# Shaping a minibinder for an N-acetyltransferase

The target is an N-acetyltransferase from Actinomycetes, or possibly one domain of it. The binding site combines an exposed strand with a neighboring helix and loops. Nothing here comes from a measurement: every structure and outcome is predicted.

Target sequence: MVEPRSVRLVRRAGVGDLDACASALGDAFADYPWTRWTVDARAHRRRIEDLQGLALERLGLPFGQVWVGTVGRAVECAAIWMHSTVAIPATVLDAIAAEQRALEGDRHAASQAAEAVVAPLRPEVAHWYLGAVGTRPRSQRLGLAGAVLAPGLDAADSSRTPTFLETSSESNVAFYESLGFEVAGEVALPDGGPHVWAMLRAPR

The 81-residue starting binder: NDDDDFRFLKRLARRLVARRRARAKTEDAKPTIEVRRRGGFYHLTIRVRGRELLVRLNYRLLPLEIRLRFMEQFFEARVAQ

The binder's third strand pairs with the target's strand through backbone hydrogen bonds to Ala184, Glu186 and Ala188. Its second helix lies against the target's Val117, Pro120 and Glu124. Each step mutates the template, meaning the best design so far, and is compared with it.

1. Do histidine in place of Arg56 and lysine in place of Leu61 strengthen or weaken the complex? They are predicted to weaken it. Arg56, on the third strand, forms a salt bridge with the target's Glu186, while Leu61, in the following loop, rests against the target's Glu182 and Ala184. The variant cannot be placed reliably. Losing either the charge pair or the nonpolar contact could be responsible.

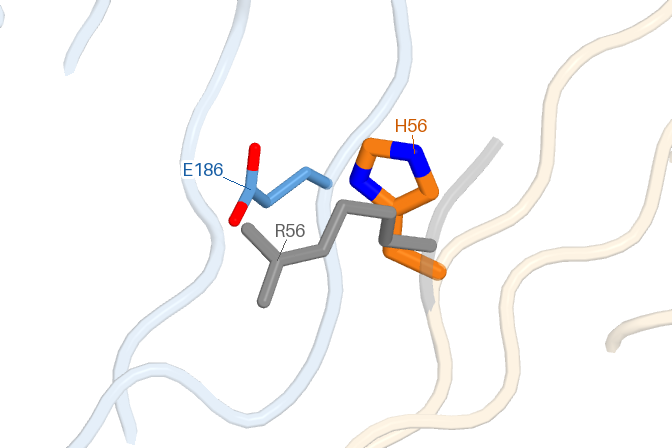
Histidine in place of Arg56 beside the target's Glu186, with the old side chain gray, the new one orange and the target blue. These views use one predicted model apiece and draw its polar contacts as dashes; the description keeps to bonds found in a majority of the models.

2. With glutamate in place of Arg69, does the binder hold on more tightly than the template? No, about as tightly, by prediction. Arg69, on the second helix, pairs with the target's Glu124, whereas glutamate finds no lasting partner. The binder shifts and sheds contacts elsewhere too, so the contacts do not explain the tie. The template stays.

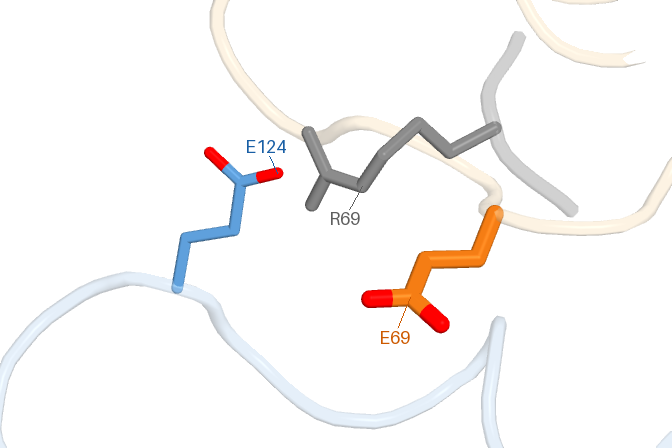
Glutamate in place of Arg69, with the target's Glu124.

3. Is glutamate in place of Leu57 beneficial, detrimental or neutral? Detrimental, in the prediction. This third-strand leucine only grazes the target's Leu121, Ala184 and Gly185, yet the variant has no dependable bound position. A charge may be poorly tolerated in these nonpolar surroundings, or the leucine may support the binder's own fold.

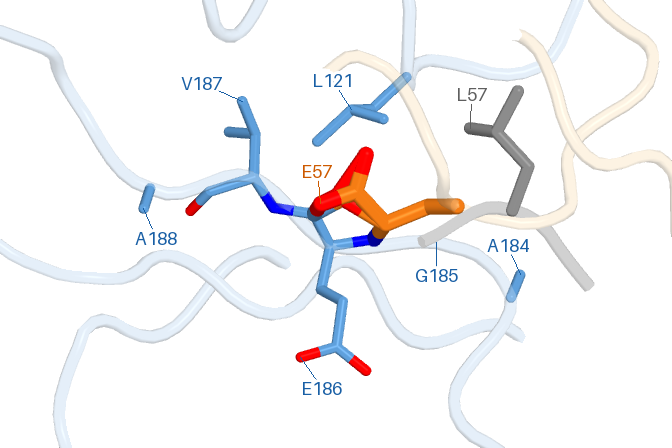
Glutamate in place of Leu57, with the target's Leu121 and Ala184 through Ala188.

4. Would you agree that aspartate in place of Gln73 makes a better binder? The prediction disagrees: it is about equal. Gln73, on the second helix, leans on the target's Pro120. The shorter aspartate keeps no regular contact and the binder shifts, suggesting that this glutamine is dispensable here. The mutation is not kept.

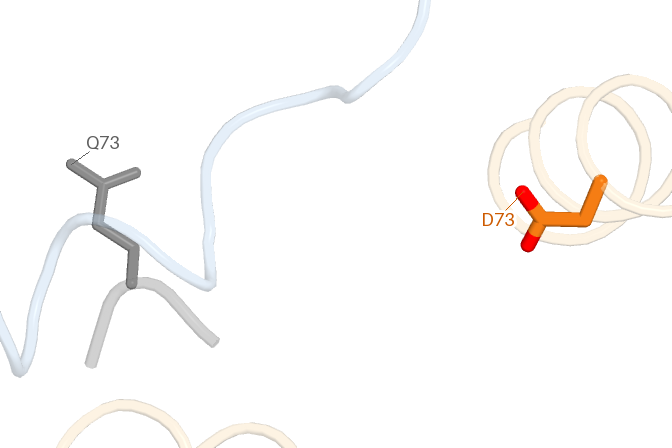
Aspartate in place of Gln73, with the old binder overlaid on the new pose.

5. Does glycine in place of Arg20 compromise binding? No, it brings a large predicted improvement, and the variant becomes the template. Position 20 sits on the first helix, where neither residue keeps contact with the target. Elsewhere, the binder's Phe74 gains contact with the target's Val187. An indirect effect on how the binder settles is plausible, but the contacts do little to explain so large a gain.

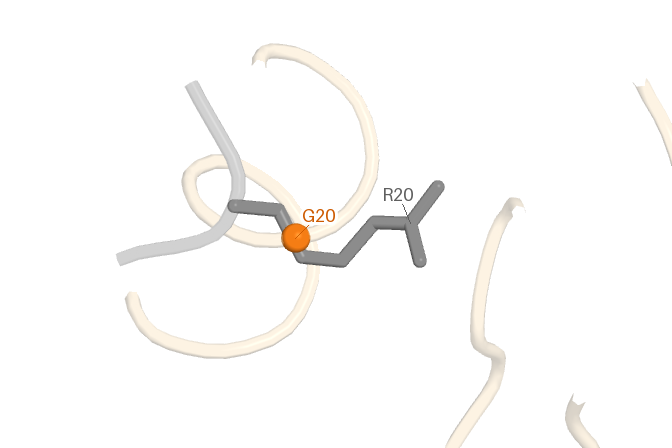
Glycine in place of Arg20, with the old binder superimposed on the new pose.

6. Do serine in place of Asn58 and leucine in place of Arg69 strengthen or weaken the complex? They weaken the modelled complex greatly. On the third strand, serine keeps the backbone pairing with the target's Ala184 but loses asparagine's hydrogen bond to the backbone of the target's Val183. Leucine touches the target's Glu124 but cannot replace the salt bridge. Two polar links disappear together, and either may matter.

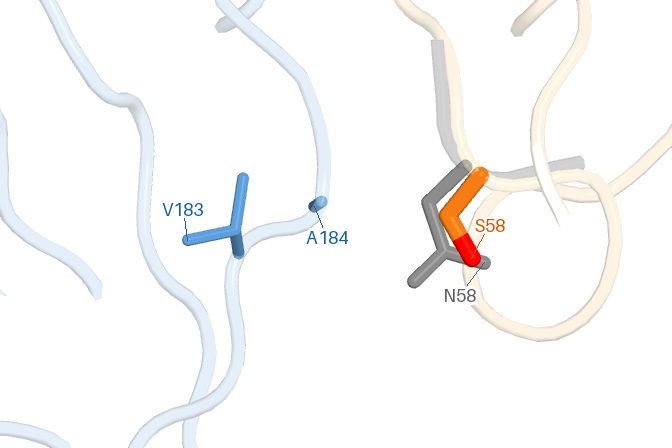
Serine in place of Asn58, with the target's Val183 and Ala184.

7. Does leucine in place of Arg69, on its own, give tighter binding than the template? No, predicted binding is looser. The salt bridge to the target's Glu124 goes, the binder shifts, and its Phe74 leaves the target's Val187. The drop is smaller than in step 6, suggesting that serine added harm there. Since glutamate was tolerated at position 69 on the earlier template, lost charge pairing is probably not the whole explanation.

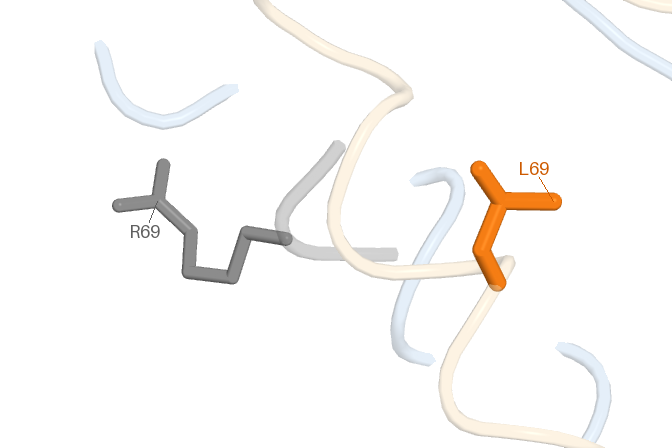
Leucine in place of Arg69, with the old binder overlaid on the new pose.

8. Are serine in place of Phe70 and isoleucine in place of Phe74 together beneficial, detrimental or neutral? Strongly detrimental, as computed. Both rings project from the second helix, Phe70 onto the target's Pro120, Leu121 and Val187, and Phe74 onto its Val117 and Val187. No trustworthy arrangement emerges for the variant. Shrinking both at once may leave this nonpolar patch poorly covered.

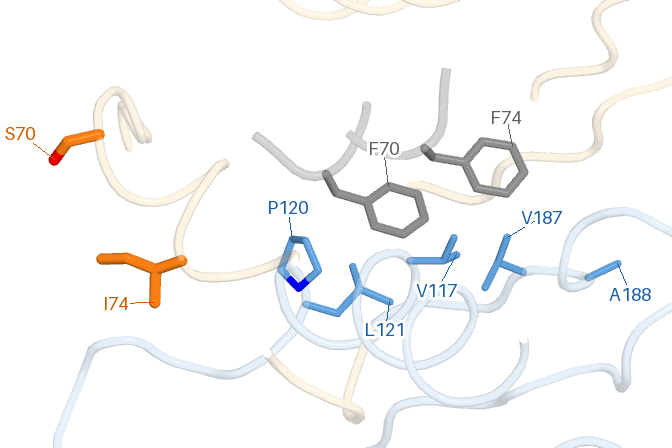
Serine in place of Phe70 and isoleucine in place of Phe74, overlaid on the earlier pose near the target's Val117, Pro120, Leu121 and Val187.

9. Is it fair to say that arginine in place of Leu61 and tryptophan in place of Phe74 make a better binder? No, it is expected to bind far worse. Leu61 lies against the target's Glu182 and Ala184, and Phe74 against its Val117 and Val187. The variant's placement is uncertain. Arginine may suit the loop contact poorly, or tryptophan may be too bulky, but their effects cannot be separated.

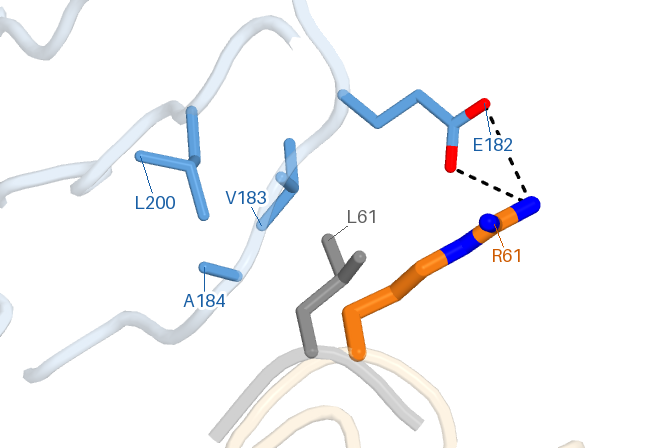
Arginine in place of Leu61, with the target's Glu182, Val183, Ala184 and Leu200.

10. Do leucine in place of Ile33 and valine in place of Phe74 compromise binding? No, predicted binding improves greatly, and both enter the template. Position 33, on the first strand, has no persistent target contact before or after. Valine sits against the target's Pro120 instead of its Val117 and Val187. The binder's Val55 loses Val187 as well, but its Ala77 and Gln81 now reach the target's Ala116 and Ala113, respectively. A smaller residue at 74 may let the helices draw closer, though neither mutation is tested alone.

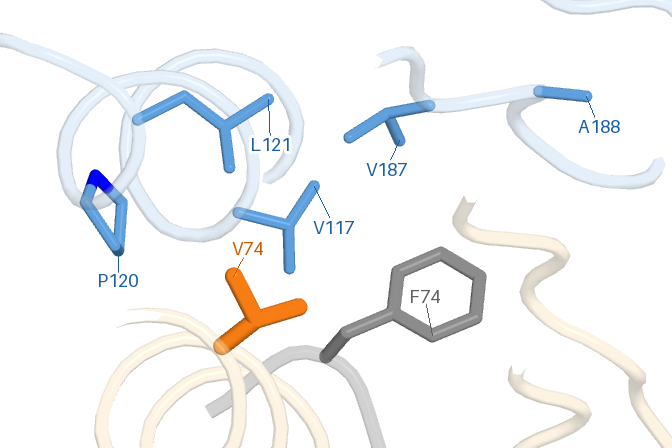
Valine in place of Phe74, with the target's Val117, Pro120, Leu121 and Val187.

11. Does alanine in place of Gln81 strengthen or weaken the complex? It weakens it sharply in the prediction. The binder's last residue nestles against the target's Ala113 and hydrogen-bonds to its backbone, and alanine does neither. The binder also loses contacts from Leu53, Val74 and Ala77 to the target's helix, so glutamine may pin down this whole end of the interface.

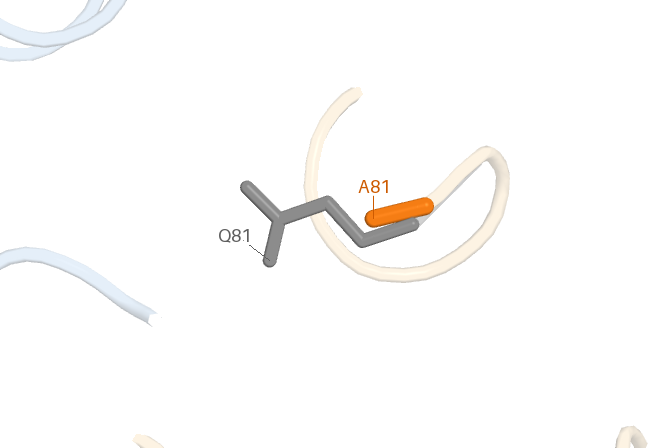
Alanine in place of Gln81, with the old binder superimposed on the new pose.

12. With serine in place of Leu57, does the variant bind more tightly than the template? No, much less tightly, as modelled. Leucine only brushes the target's Leu121, Ala184 and Gly185, but with serine there is no convincing docked arrangement. Both charged and small polar replacements fare badly, which points to a structural role for this hydrophobic side chain.

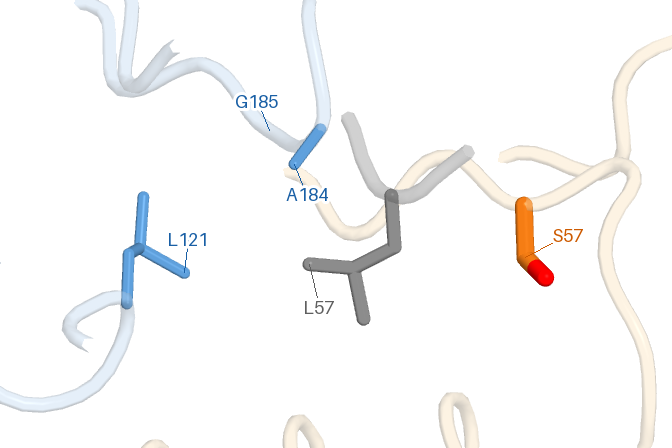
Serine in place of Leu57, overlaid on the earlier pose with the target's Leu121, Ala184 and Gly185.

13. Is glutamine in place of Phe70 beneficial, detrimental or neutral? It is predicted to be beneficial and joins the template. The ring's contacts with the target's Pro120 and Leu121 give way to a hydrogen bond to the Leu121 backbone. The binder's Val55 regains the target's Val187, while its Leu62 leaves the target's Ala184. Glutamine may reach a backbone partner that the shorter serine of step 8 could not, although that variant differed elsewhere too.

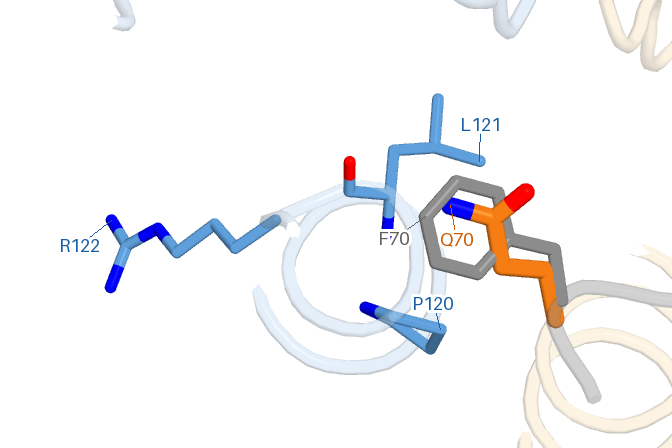
Glutamine in place of Phe70, with the target's Pro120, Leu121 and Arg122.

14. Would you agree that arginine in place of Glu52 makes a better binder? The computed result is about equal, so the template stands. Either residue at this third-strand position merely skims the target's Ala188 and Pro190, which probably explains why reversing the charge matters little.

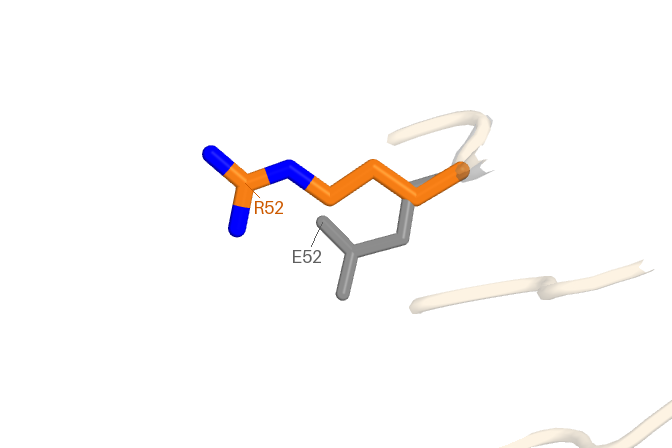
Arginine in place of Glu52 on the binder.

15. Does glycine in place of Arg51 compromise binding? No, it is predicted to match the template, which is retained. Arg51, on the third strand, lies against the target's Pro190 and forms a salt bridge with its Asp191. Glycine hardly reaches Pro190, so that bridge appears expendable. As in step 14, the binder's Gln70 trades its hydrogen bond for simple contact with the target's Leu121 at no evident cost.

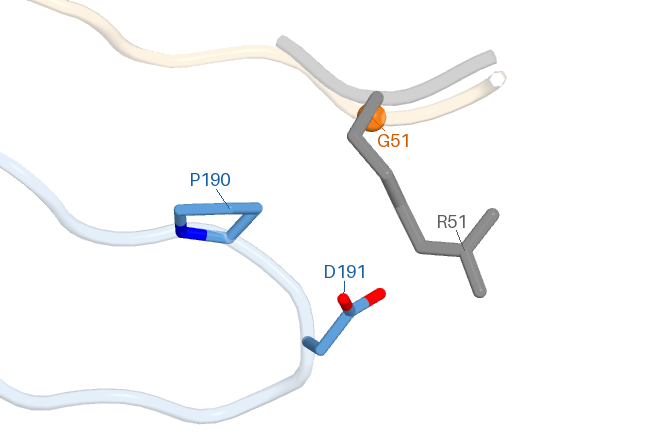
Glycine in place of Arg51, with the target's Pro190 and Asp191.

16. Does proline in place of Leu53 strengthen or weaken the complex? It severely weakens the predicted complex. Leu53 fits against the target's Val117, Val187 and Leu189, while the variant cannot be positioned with confidence. Proline lacks a backbone amide hydrogen and suits strands poorly, so it probably distorts the pairing strand as well as removing hydrophobic contact.

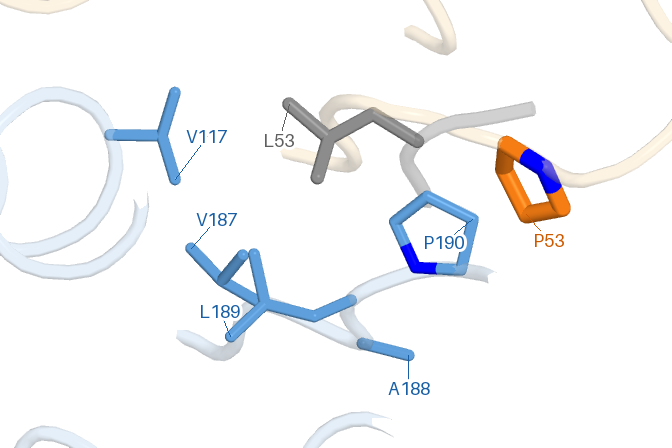
Proline in place of Leu53, overlaid on the earlier pose near the target's Val117, Val187 and Leu189.

17. Does phenylalanine in place of Leu61 give tighter binding than the template? No, modelled binding is about as tight, and leucine stays. The ring preserves the loop's contacts with the target's Glu182 and Ala184 and also reaches its Leu200. There seems to be room for a larger hydrophobic residue, but little reward.

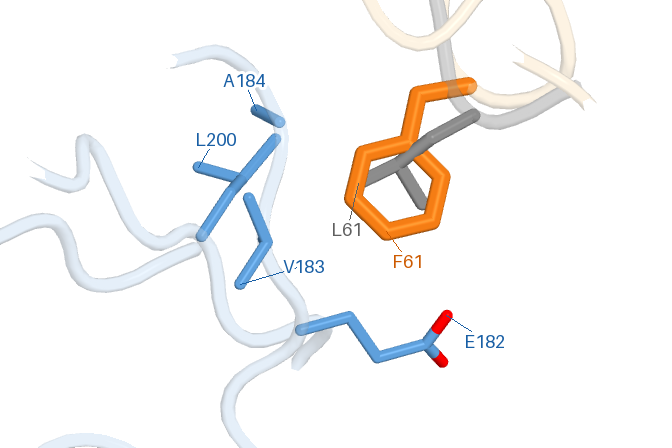
Phenylalanine in place of Leu61, with the target's Glu182, Val183, Ala184 and Leu200.

18. Are leucine in place of Arg51 and glutamine in place of Ala77 together beneficial, detrimental or neutral? Highly detrimental, by prediction. Leucine keeps contact with the target's Pro190 but loses Asp191. On the second helix, glutamine only grazes the target's Ala116, where alanine sat closely, and the binder's Arg69 loses its bridge to the target's Glu124. Because glycine was tolerated at 51, crowding at 77 is the likelier cause, though it is not isolated.

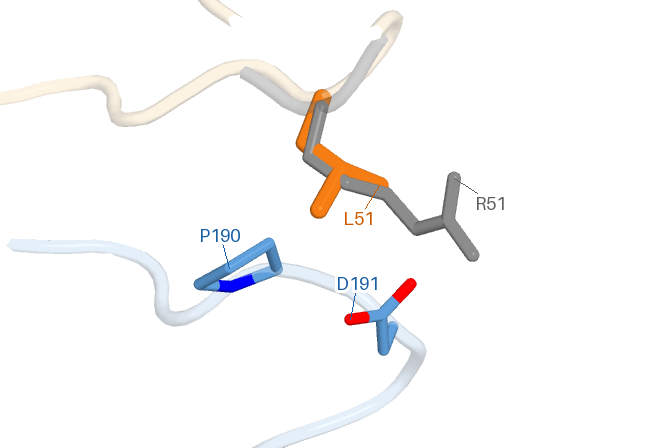
Leucine in place of Arg51, with the target's Pro190 and Asp191.

The best design overall comes from step 13 and is predicted to bind far better than the start. It carries glycine in place of Arg20, leucine in place of Ile33, glutamine in place of Phe70 and valine in place of Phe74.

Its sequence: NDDDDFRFLKRLARRLVARGRARAKTEDAKPTLEVRRRGGFYHLTIRVRGRELLVRLNYRLLPLEIRLRQMEQVFEARVAQ

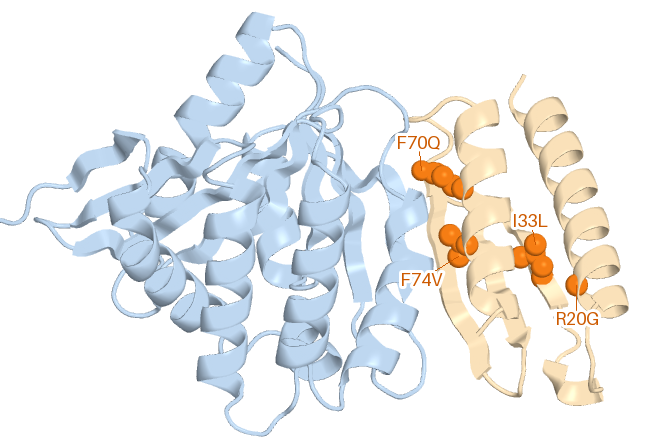
The final complex, with the target pale blue, the binder pale orange and side chains that differ from the start as orange spheres.

For this target, the predictions favor an intact pairing strand, with binder residues 54, 56 and 58 bonded to the backbone of the target's Ala188, Glu186 and Ala184. They favor leucine at binder positions 53 and 57, and either leucine or phenylalanine at 61. The binder's Arg56 and Asn58 look worth keeping for their polar links to the target's Glu186 and Val183, although each was changed only alongside another mutation.

Along the binder's second helix and tail, the favored pattern is arginine at 69 facing the target's Glu124, glutamines at 70 and 81 within reach of the target's backbone, and compact valine and alanine at 74 and 77. Away from the interface, glycine at 20 is favored for unclear reasons, while the charges at 51 and 52 seem to matter little. The predictions argue against proline in the pairing strand, polar residues at 57, leucine at 69, trimming Gln81 to alanine and, more tentatively, extra bulk at 74 or 77.